Biochemist: The target is competence/damage-inducible protein from an Erysipelotrichaceae bacterium.

Target sequence: MEHLIKVLQEKKLTLSLCESFTGGLMASELCKTPGASNVFLGSIVAYSKQAKIDVVHVEPSLIEQFGMISPLVVKDMAEKTRILFHSDFCIAFSGNAGPDATEGKPVGLWYGALTSEHKTLIFSGISNMNRNALRTAAVEKGVKILMEELRNNDEWLINR

Starting minibinder: MKIKEFEEILKKIFKEMENPFNLLLEVIEKYAEEFPIIAIIVTKSKLSIFFEDGSIIEVDRKQ

Co-folded model of the target and the binder:
Amino acid sequence: MEHLIKVLQEKKLTLSLCESFTGGLMASELCKTPGASNVFLGSIVAYSKQAKIDVVHVEPSLIEQFGMISPLVVKDMAEKTRILFHSDFCIAFSGNAGPDATEGKPVGLWYGALTSEHKTLIFSGISNMNRNALRTAAVEKGVKILMEELRNNDEWLINR
Amino acid sequence: MKIKEFEEILKKIFKEMENPFNLLLEVIEKYAEEFPIIAIIVTKSKLSIFFEDGSIIEVDRKQ
């Protein structure tokens, strides 16, 4: 996590988050680094369908058609939150840590999105890990995806 | 515990701690059955908490 913060600081890029099943874990990990608030602009933790609609402003029809645990809803979560915070990047997560299956989808399924002004990348995972391990795995993958995009700075600089 | 006491706890954590987010989340989860929260928004300067009944608590860190 310290490495991500350092790279964002060096490149003068900002990040926001929209978490659901991860419960604020990524925001919490980012905030452990001194000076994180210069690049980490803020987070929304949206626990319910209603919060995704009323607080994040996810399009209700996406939830109705695809469910909260879906590529399109997590994409909308990321895009709406990036605009709200005016950040360069946003990462969002939505998934099911259990104990019960929901929306006809397996326990342990989750989606993430990394978005910027120019594009959105969708990523996902599925595992029968316990709740905390699943949350940690999702956050680690989100960090890895963002670090990979930051290494390819030519694409972001060209498309600014 | 009453909602006002819960609010004062969250305000104290947010205003007084350099890195309040971990403790905020712990307290919110500990009392989730008593105080059902549907969302939170956290920035450097502001905490917003959205309750299931539609009520909202807002806390400014400083300024």

Structural biologist: Both the complexes and the binding outcomes drawn from them are computed, not measured.

Biochemist: What happens to affinity when K44P enters the binder?

Structural biologist: Predicted affinity rises. This loop's lysine touches only target S37, whereas proline also reaches C31 and F40, a greasy patch that probably suits its compact ring. Binder E29 also gains a salt bridge to target R135. This becomes the incumbent.

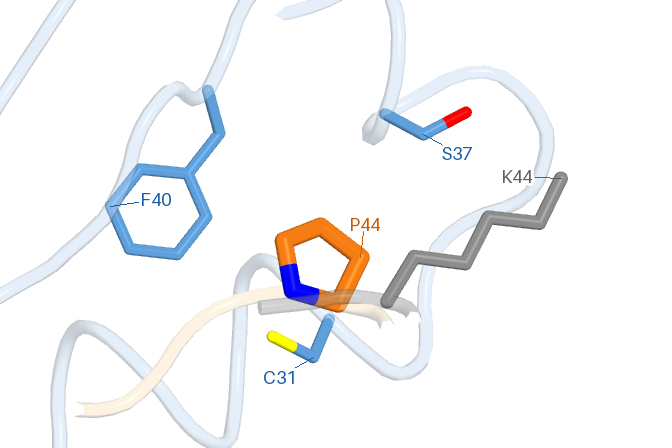
K44P beside target C31, S37 and F40, with the old side chain gray, the new orange and target residues blue. Throughout, dashed lines are the polar contacts of just the one model drawn; the text follows the consensus of the predictions, so the two can differ.

Biochemist: Say whether A39Y, in the first strand, raises binding.

Structural biologist: It doesn't; it lowers predicted binding. Alanine only grazes the target. Tyrosine reaches target V55, but binder N22 loses its hydrogen bond to target S28, suggesting that the ring shifts the fit.

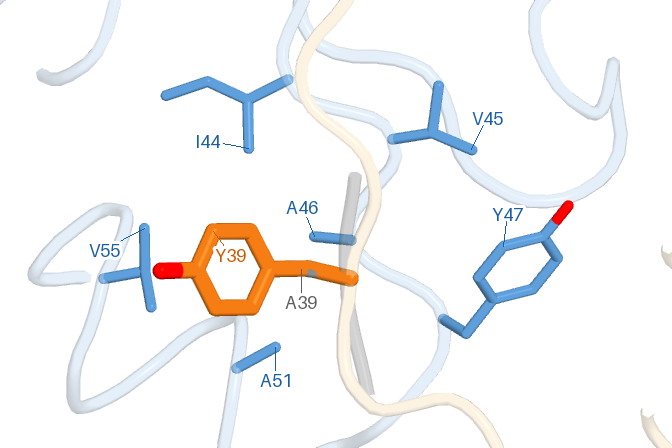
A39Y near target V45, A46, Y47 and V55.

Biochemist: Should I prioritize N19D?

Structural biologist: No particular reason; predicted binding is about the same. Either loop residue rests against target K32, and the added charge yields no salt bridge. The incumbent stays.

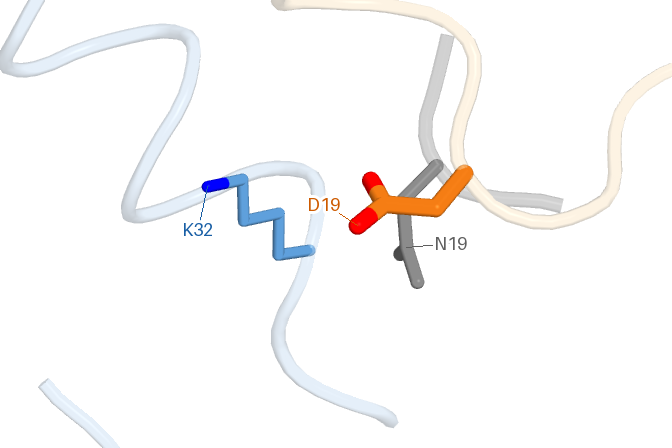
N19D beside target K32.

Biochemist: True or false: L25V+I38R weakens the binder.

Structural biologist: True, it is predicted to be far weaker. In the incumbent, binder L25 in the second helix covers target G24, while strand residue I38 pairs its backbone with target Y47 and touches Q50 and A51. The candidate has no reliable pose, so neither replacement can be singled out.

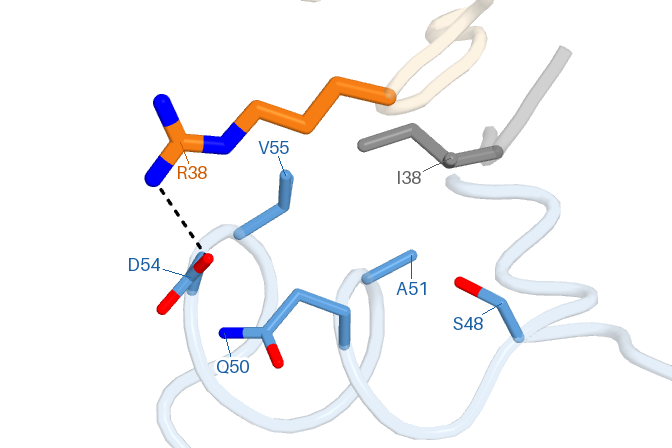
I38R near target S48, Q50, A51, D54 and V55.

Biochemist: How does affinity respond to I38L?

Structural biologist: Modelled affinity falls. Leucine still touches target Q50 and A51 and adds V55, but loses the backbone hydrogen bond to Y47. Isoleucine's beta branching may hold the strand in better shape for pairing.

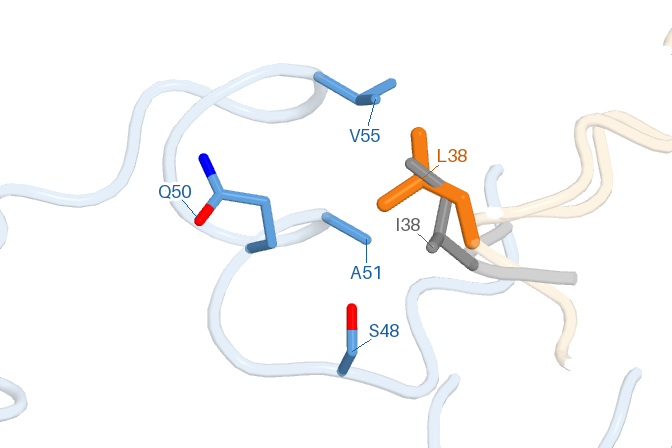
I38L near target S48, Q50, A51 and V55.

Biochemist: Does N19W+I40A raise binding?

Structural biologist: No, predicted binding drops. Tryptophan leaves target K32 for C31 and a backbone hydrogen bond with S28, while binder N22 loses its own bond to S28. In the strand, alanine stays paired with target V45 but gives up Y47. Either replacement could be responsible.

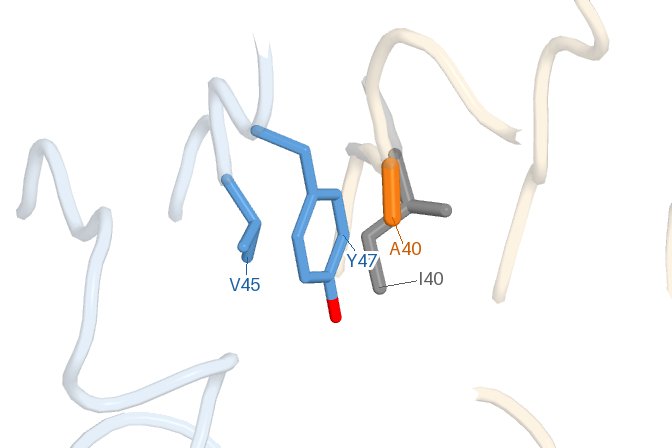
I40A beside target V45 and Y47.

Biochemist: Should L25H be a priority?

Structural biologist: No, deprioritize it; computed binding falls. Histidine keeps target G24 and hydrogen-bonds to the backbone of G23, but binder P44 loses target C31 and F40. A polar ring may seat the helix less well than leucine does.

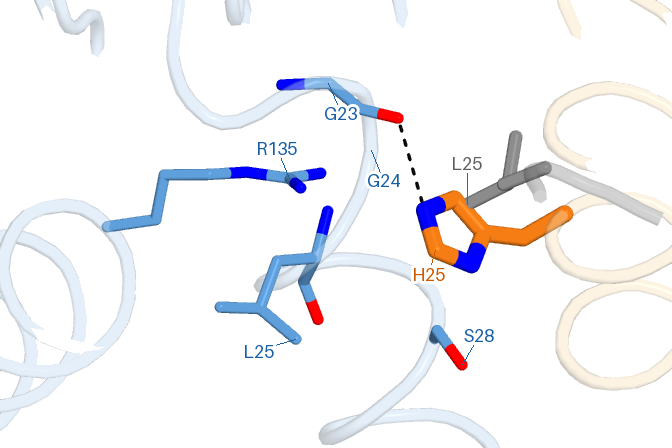
L25H near target G23, G24 and S28.

Biochemist: True or false: A39F+E52S makes a weaker binder.

Structural biologist: True, far weaker in the prediction. Phenylalanine reaches target V55, and binder N22 again loses target S28, echoing the tyrosine. Serine drops the loop glutamate's faint contact with target Q50. Crowding at 39 is plausible, though it isn't isolated here.

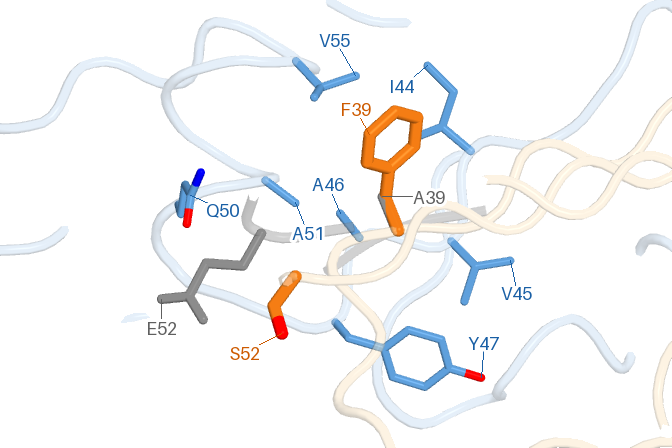
A39F+E52S near target Y47, Q50, A51 and V55.

Biochemist: What does V42M do to affinity?

Structural biologist: Predicted affinity rises. Methionine retains valine's backbone pairing with target S43 and contact with A27, and extends to G24. It probably fills the space beside these small residues more fully. This is the new incumbent.

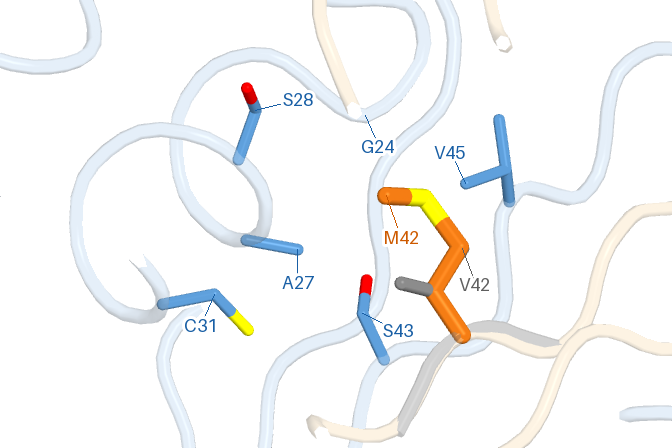
V42M near target G24, A27 and S43.

Biochemist: Say whether L25N+M42I improves binding.

Structural biologist: It doesn't; modelled binding falls steeply. Asparagine only brushes target G24, which leucine covers. Isoleucine stays paired with target S43 but loses G24 and A27. Both nonpolar contacts thin out together, so their shares are unclear.

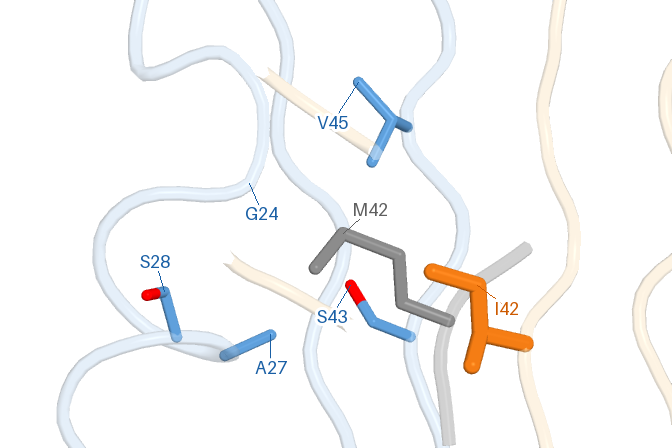
M42I near target G24, A27, S43 and V45.

Biochemist: Should I prioritize L47Y, in the second strand?

Structural biologist: No; predicted binding is far lower. Neither side chain touches the target steadily, yet binder N22 loses target S28 and binder L25 loses G24. The effect seems indirect, perhaps through the binder's own packing.

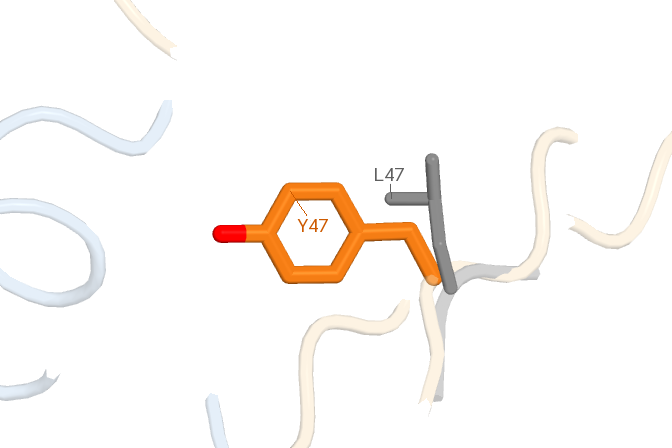
L47Y, with no target residue close enough to draw.

Biochemist: True or false: A32L+I40A weakens binding.

Structural biologist: False, it is predicted to be stronger. Position 32 in the helix goes from no steady contact to touching target Y47, as does binder I28. Position 40 loses side-chain contact with target V45 and Y47 but stays paired with V45. Alanine may make room for leucine, though neither replacement is tested alone here. Both join the incumbent.

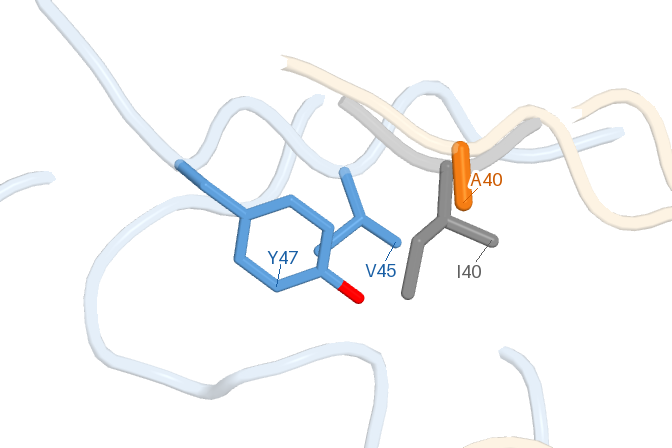
I40A beside target V45 and Y47.

Biochemist: What happens to affinity with I37L+F50L?

Structural biologist: Computed affinity falls sharply. Loop position 37 touches target Y47 either way, but shrinking F50 in the second strand removes its contact with target V55. That loss may matter, although I37L could contribute too.

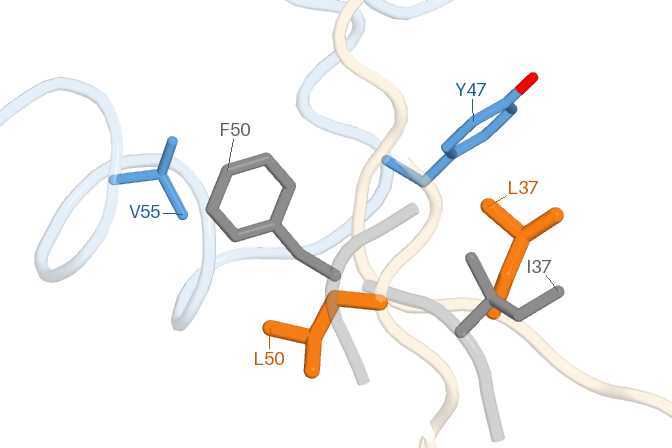
I37L+F50L near target Y47 and V55.

Biochemist: Does F21W+M42I raise binding?

Structural biologist: It does, in the prediction. Tryptophan meets the same target S28, C31 and K32 as phenylalanine, perhaps covering that helix more broadly. Position 42 trades target C31 for A27 and stays paired with S43. Credit can't be divided, and the pair becomes the incumbent.

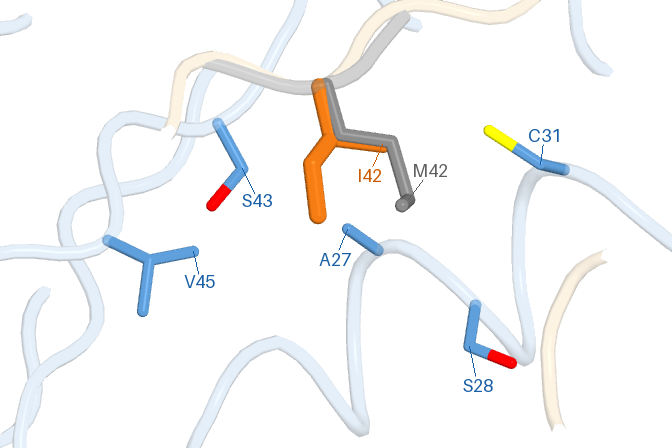
M42I near target A27, C31 and S43.

Biochemist: Should I prioritize L25N alone?

Structural biologist: No; predicted binding falls. Asparagine hydrogen-bonds to the backbone of target G24 but loses leucine's contact with S28. As with histidine, a polar bond apparently fails to repay the lost nonpolar cover.

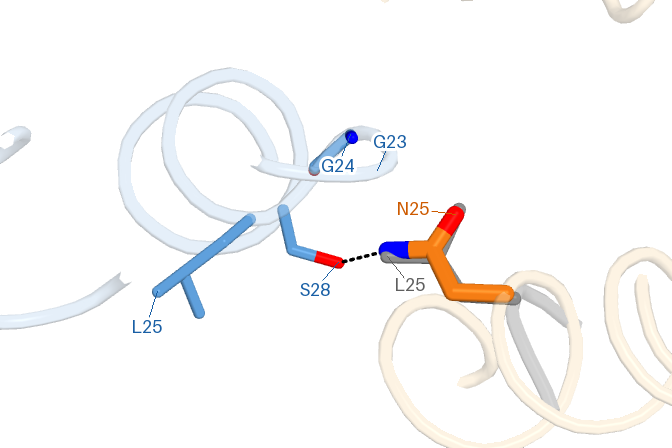
L25N near target G23, G24 and S28.

Biochemist: True or false: N22G+L47Y gives a weaker binder.

Structural biologist: True, it is modelled as far weaker. Glycine removes the hydrogen bond to target S28 and may loosen the helix, while position 47 still makes no steady contact. L47Y alone already has a large predicted cost, so glycine's share is unknown.

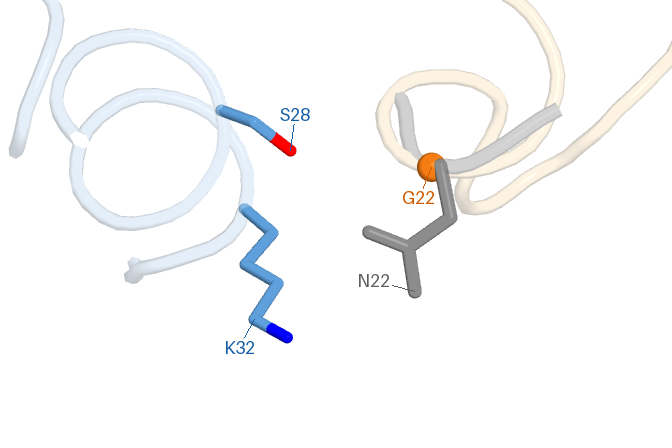
N22G near target S28 and K32.

Biochemist: Which design is best overall?

Structural biologist: The incumbent, carrying F21W+A32L+I40A+V42I+K44P relative to the start. It has a confidently modelled interface and far better predicted binding.

Final sequence: MKIKEFEEILKKIFKEMENPWNLLLEVIEKYLEEFPIIAAIITPSKLSIFFEDGSIIEVDRKQ

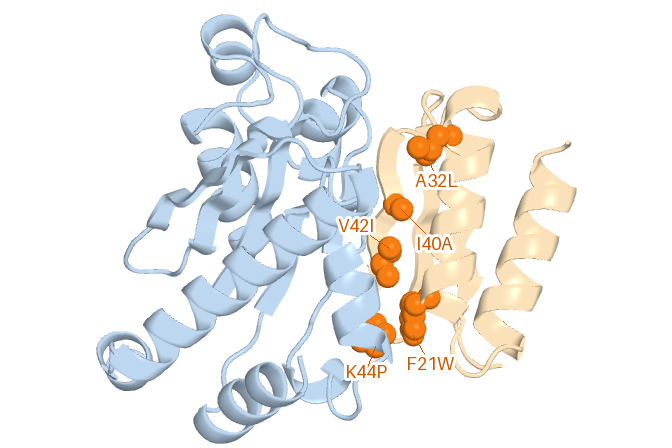
The final complex, with the target pale blue, the binder pale orange and side chains that differ from the start as orange spheres.

Biochemist: What does this target want from a binder?

Structural biologist: The predictions favor a strand whose backbone pairs at binder positions 38, 40 and 42 with target Y47, V45 and S43. They favor isoleucine at 38, a small residue at 39, methionine or isoleucine at 42 depending on its neighbors, and proline at 44 against target C31 and F40.

Alongside, the binder's helix offers an aromatic at 21 over target S28, C31 and K32, asparagine at 22 bonding to S28, leucine at 25 over G24, and glutamate at 29 facing R131 and R135. Binder I28, L32 and I37 gather around target Y47, with L32 favored together with alanine at 40.

The predictions disfavor polar residues at binder position 25, aromatics at 39, leucine at 38 and tyrosine at 47. They also argue against accepting an added contact at the expense of strand pairing or the helix's fit.